Mutations in a minibinder against a phage gp6-like head-tail connector protein

Target, a gp6-like head-tail connector protein from Staphylococcus pseudintermedius: MLTLELEDVKNRLRIDHDFDDAEIKGLIQASEQEIQGAVSGYKKADAFYEDNALYRLAVVNQVGHHYESRATTSQFVKHDVAPSSLALIQSLRGAYALWKSDASNTE

Starting design, a 75-residue minibinder: SSPEEKREFAKEVIKMARELAEIEDPDDEEEFEALLKMAEILLKFTNKPLSEEELEEARKKIKEILEEAKEKKAN

Predicted complex (target, then binder):
Amino acid sequence: MLTLELEDVKNRLRIDHDFDDAEIKGLIQASEQEIQGAVSGYKKADAFYEDNALYRLAVVNQVGHHYESRATTSQFVKHDVAPSSLALIQSLRGAYALWKSDASNTE
Amino acid sequence: SSPEEKREFAKEVIKMARELAEIEDPDDEEEFEALLKMAEILLKFTNKPLSEEELEEARKKIKEILEEAKEKKAN
Repeated sequence: MLTLELEDVKNRLRIDHDFDDAEIKGLIQASEQEIQGAVSGYKKADAFYEDNALYRLAVVNQVGHHYESRATTSQFVKHDVAPSSLALIQSLRGAYALWKSDASNTE
Repeated sequence: SSPEEKREFAKEVIKMARELAEIEDPDDEEEFEALLKMAEILLKFTNKPLSEEELEEARKKIKEILEEAKEKKAN
């Protein structure tokens, strides 16, 4: 099951210790803001993100990116933004544009 | 395809992605790859107009990804 709870994110990223738990919690919050900013900007879109597994995967990938970058400073030379992260963000942008144009979502 | 059909397809993809993510005890790598395939199909659909045939093909692919994940859980 893919959720944004600390233990689920740690399991997804194969982190098997507790030393960085406070940092990972902060990265989850920061990554949520980054993905939502890239997808919907400053617009309120809580309903679009609710129960959205593609959004959750994008956030987990972003957490992994930050967590690994924190450990290696600027070591990543070839795949700082994985193609899968870009595809997720772009698909969410397209879906968000369609979602917000739906008359049922104008309220 | 009409704007309404595009919106309904996007809703369907997100719904099926949620169903895929809710499968008990799935292989995490297989779940990631399946979700990514769904995202790529959604991206293709949202970025350009598709014929009704292409839309139905995309719907079938999304359903196949979900059903394959369900069958793997049974094994």

The binder's first two helices face a mostly helical site. It includes the target's L2, N11 and R12, a stretch from F48 to N61, and another from S84 to D102. All structures here are predicted, and the binding outcomes come from scoring their interfaces, not from experiment. Each mutant is made from the working design, the best up to that point, and compared with it.

Mutant 1. What does D to A at position 28, in the binder's second helix, do? Prediction: The mutant ranks better. D28 only grazes the target's R12, whereas alanine rests against it, and the binder's A10 gains contact with the target's A95. Close packing may matter more here than an opposite charge. A28 enters the working design.

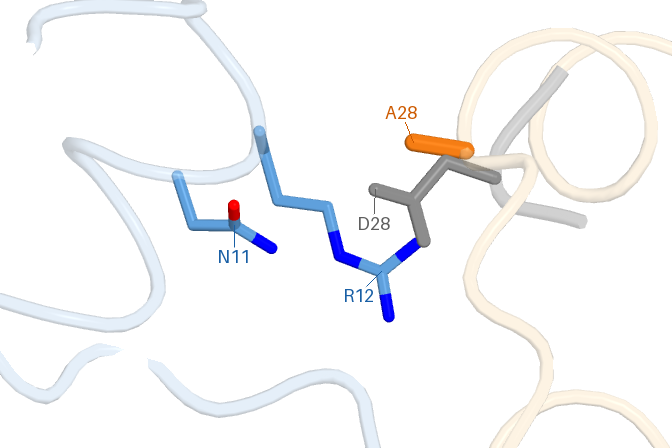
D to A at position 28 near the target's N11 and R12, with the old side chain gray, the new one orange and target residues blue. Throughout, dashed lines are the polar contacts of just the one model drawn; only those that persist from model to model count as bonds in the text.

Mutant 2. How does F to S at position 32, in the second helix, fare? Prediction: Computed binding goes down sharply. F32 lies against the target's L57, and with serine the binder has no reliable placement. A small polar group probably cannot replace the ring's hydrophobic surface.

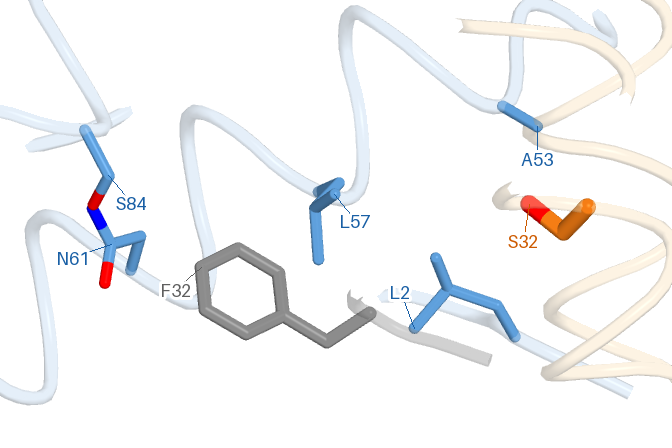
F to S at position 32, overlaid on the earlier pose, with the target's L2, A53, L57, N61 and S84.

Mutant 3. What follows from A to K at position 21, in the first helix? Prediction: It scores far below the working design. The backbone of A21 hydrogen-bonds to that of the target's L2, while the mutant's docking is uncertain. Lysine could make the same bond, so its long, charged side chain may simply not suit such a close approach.

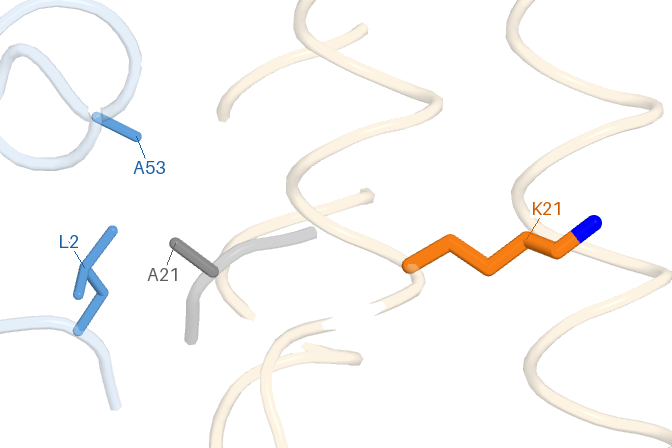
A to K at position 21, overlaid on the earlier pose, with the target's L2 and A53.

Mutant 4. What about L to N at position 36, in the second helix? Prediction: This mutant is predicted to bind far worse. L36 meets the target's L88, and asparagine leaves the modelled complex in doubt. The two are similar in size, which suggests that a polar amide is a poor partner for the target's leucine.

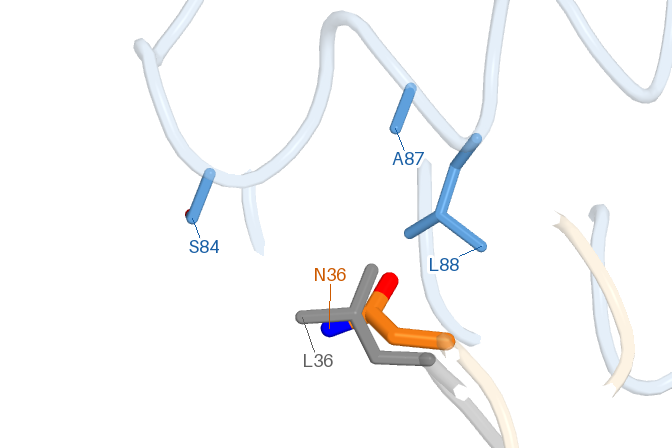
L to N at position 36, with the target's S84, A87 and L88.

Mutant 5. How does F to A at position 32 compare? Prediction: It ranks far worse. As with serine, no trustworthy arrangement replaces the one in which F32 covers the target's L57. Alanine is nonpolar and favors helices, so the likely problem in both mutants is the missing ring.

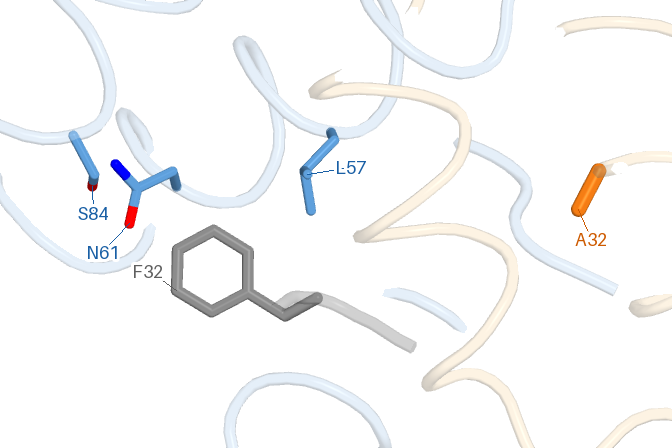
F to A at position 32, overlaid on the earlier pose, with the target's L57, N61 and S84.

Mutant 6. What is the effect of E to D at position 31, in the second helix? Prediction: Computed binding drops steeply. E31 forms a salt bridge with the target's R12, but the mutant cannot be placed with confidence. Aspartate keeps the charge, so its shorter reach or lower helix propensity may be responsible.

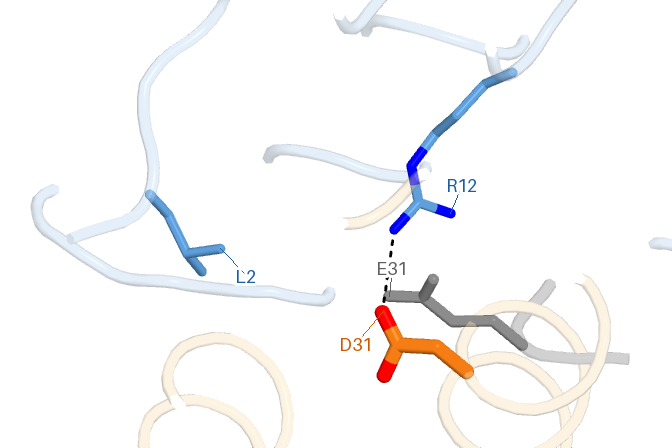
E to D at position 31, with the target's L2 and R12.

Mutant 7. Where does L to K at position 42, in the second helix, rank? Prediction: It ranks far worse than the working design. L42 sits against the target's S91, and lysine yields no dependable binding mode. Although serine is polar, this spot may be too enclosed for a charge.

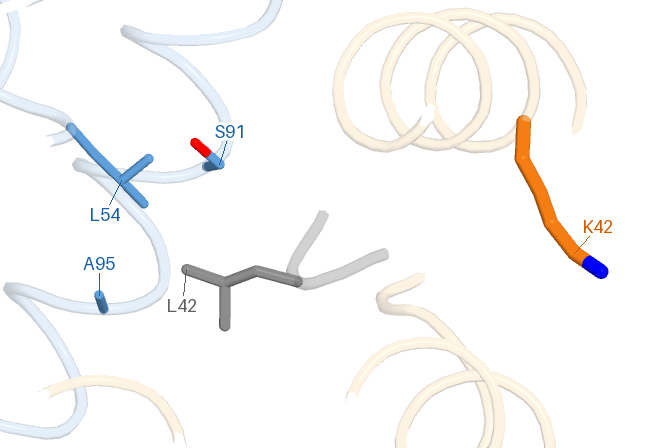
L to K at position 42, overlaid on the earlier pose, with the target's L54, S91 and A95.

Mutant 8. What does R to I at position 7, in the first helix, do? Prediction: The mutant scores far below the working design. Isoleucine keeps arginine's contacts with the target's L98 and D102 but loses its hydrogen bond to S101. Elsewhere, the binder's R18 gains packing and a salt bridge with the target's D51, and its A39 a backbone hydrogen bond to the target's S91. These evidently do not compensate, suggesting that arginine's polar tip matters.

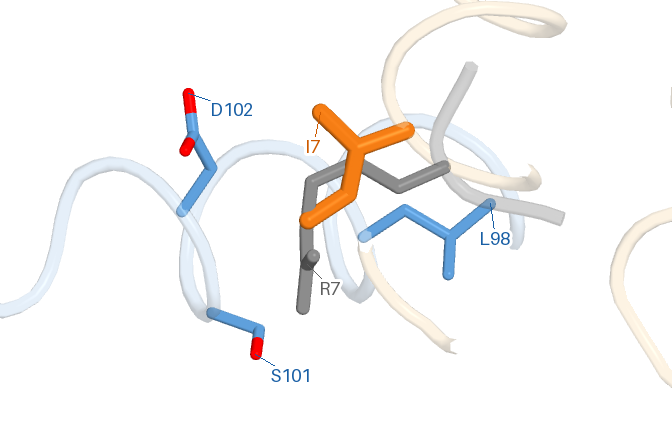
R to I at position 7, with the target's L98, S101 and D102.

Mutant 9. How does T to S at position 46, in the second helix, fare? Prediction: Computed binding goes down a long way. T46 nestles against the target's G94, whereas the serine mutant's position is unresolved. Glycine has no side chain, and threonine's extra methyl group plausibly fills the space above it.

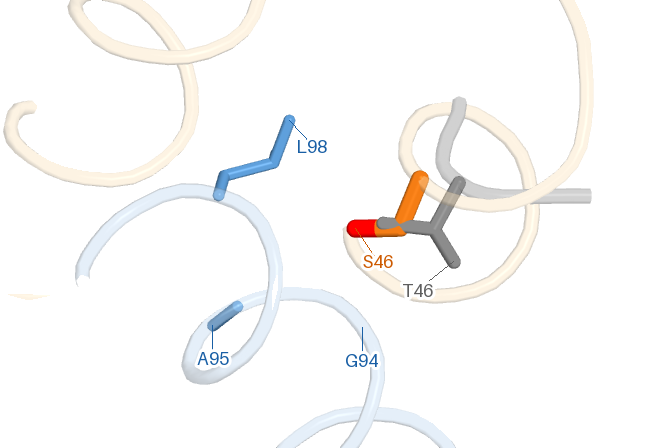
T to S at position 46, with the target's G94, A95 and L98.

Mutant 10. What happens with L to A at position 42? Prediction: The design is predicted to bind far worse. Without leucine against the target's S91, the docking is again unreliable. Alanine adds no charge, so this result and the lysine one together point to a need for nonpolar bulk.

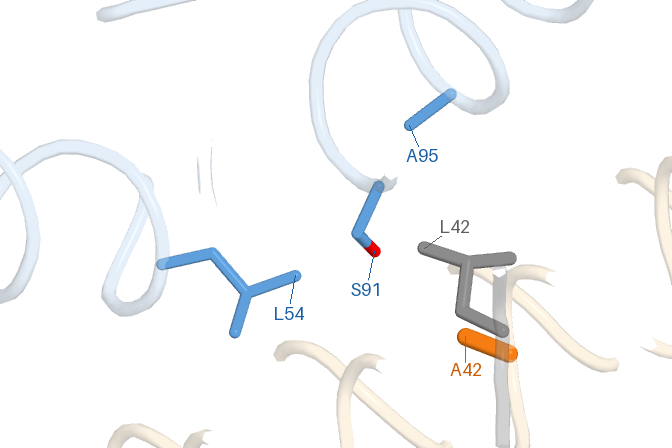
L to A at position 42, with the target's L54, S91 and A95.

Mutant 11. What comes of A to M at position 39, in the second helix? Prediction: It ranks far worse. A39 touches the target's L54, and methionine gives no convincing complex. Both residues are hydrophobic, so the longer one probably lacks room.

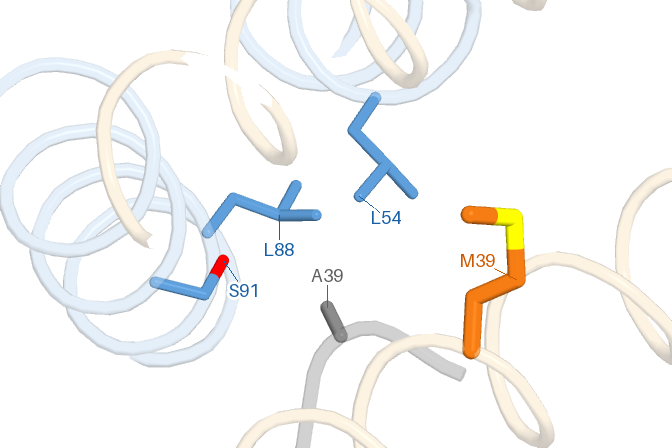
A to M at position 39, overlaid on the earlier pose, with the target's L54, L88 and S91.

Mutant 12. How does L to A at position 36 compare? Prediction: It scores below the working design, though by less than the asparagine mutant. Alanine loses leucine's contact with the target's L88 and just brushes L57. The binder's R18 gains contact with the target's D51, and its A39 a backbone hydrogen bond to the target's S91. Shrinking this side chain seems to cost less than making it polar.

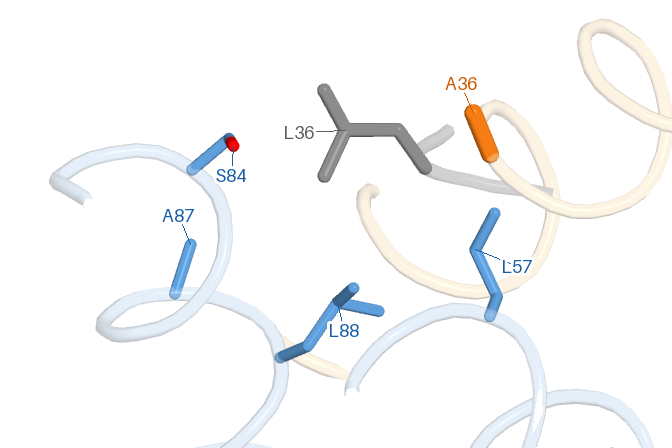
L to A at position 36, with the target's L57, S84, A87 and L88.

Mutant 13. What is the effect of R to W at position 7? Prediction: Computed binding falls heavily. Tryptophan still touches the target's L98 and D102, adds W99, and hydrogen-bonds to D102 instead of S101. Meanwhile, the binder's A10 loses contact with the target's A95, and its K11 loses a salt bridge to D102. The ring may disturb its neighbors, and like isoleucine it lacks arginine's charge and bond to S101.

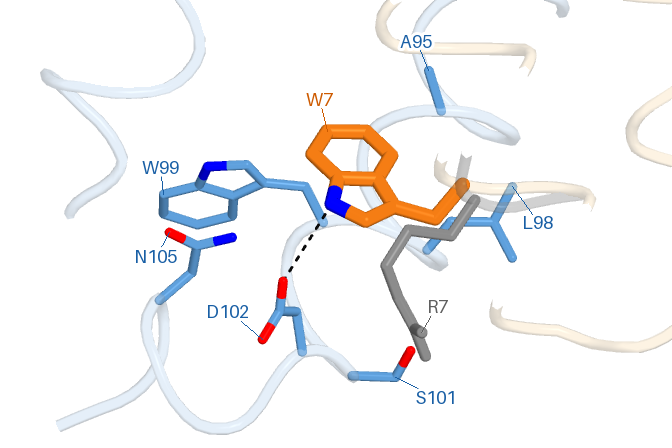
R to W at position 7, with the target's A95, L98, W99, S101, D102 and N105.

Mutant 14. Where does L to W at position 35, in the second helix, rank? Prediction: This mutant ranks far worse. L35 fits against the target's L54 and L57, but with tryptophan the binder has no well-defined placement. The larger ring probably crowds a patch that leucine already fills.

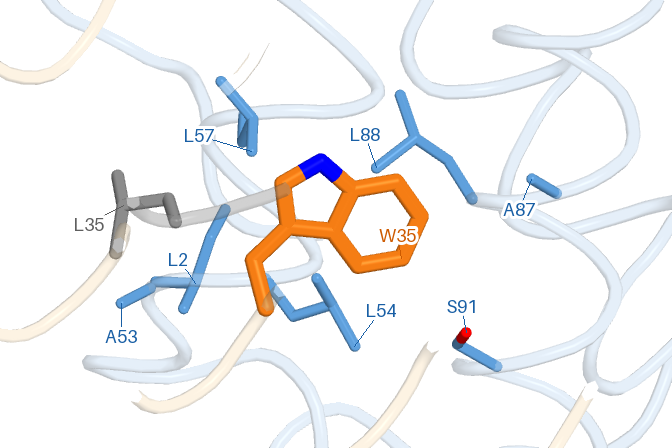
L to W at position 35, with the target's L2, A53, L54, L57, A87, L88 and S91.

Mutant 15. What does A to F at position 28 do? Prediction: Computed binding goes up substantially. Alanine contacts only the target's R12, while phenylalanine lies against both N11 and R12. The binder's A21 also gains packing against the target's L2. Aromatic rings pair well with flat amide and guanidinium groups, and the trend from aspartate to alanine to phenylalanine suggests that fuller packing helps here. F28 joins the working design.

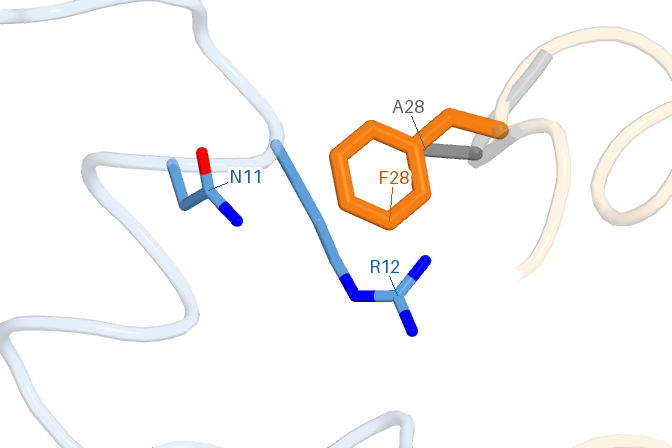
A to F at position 28, with the target's N11 and R12.

Mutant 16. How does K to H at position 11, in the first helix, fare? Prediction: It scores far below the working design. K11 forms a salt bridge with the target's D102, whereas histidine makes no consistent contact with the target. The binder's A21 also loses its packing against the target's L2. Histidine, shorter and mostly uncharged, is probably a weak partner for the aspartate.

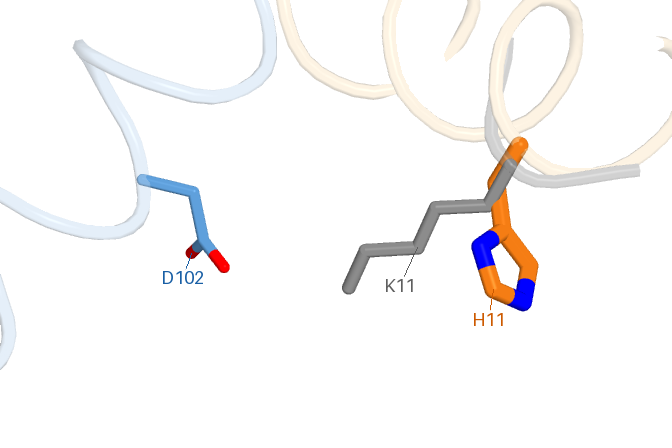
K to H at position 11, with the target's D102.

The best design overall is mutant 15, which differs from the start only by D to F at position 28. It ranks far better than the starting design, and its interface is predicted with confidence.

Final sequence: SSPEEKREFAKEVIKMARELAEIEDPDFEEEFEALLKMAEILLKFTNKPLSEEELEEARKKIKEILEEAKEKKAN

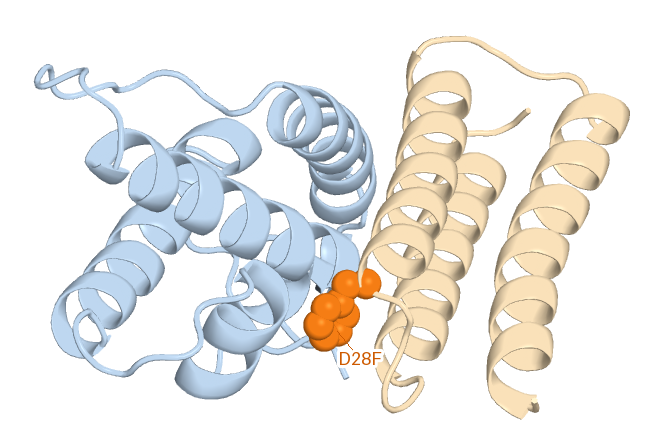
The whole final complex, with the target pale blue, the binder pale orange and the changed side chain, F28, as orange spheres.

For this target, the predictions favor a closely fitted, largely nonpolar face on the binder's second helix. F32, L35 and L36 cover the target's leucines 54, 57 and 88, with a small A39 beside L54. L42 supplies bulk against the target's S91, and T46 covers its G94. Of the residues tried at position 28, phenylalanine does best, lying against the target's N11 and R12.

Around that face, the predictions favor long charged side chains: the binder's E31 for the target's R12, R7 for S101 and D102, and K11 for D102. A small A21 suits the backbone contact with the target's L2. The changes to avoid are smaller or more polar residues at binder positions 32, 36 and 42, added bulk at 21, 35 and 39, loss of charge at 7 and 11, and even modest shortening at 31 and 46.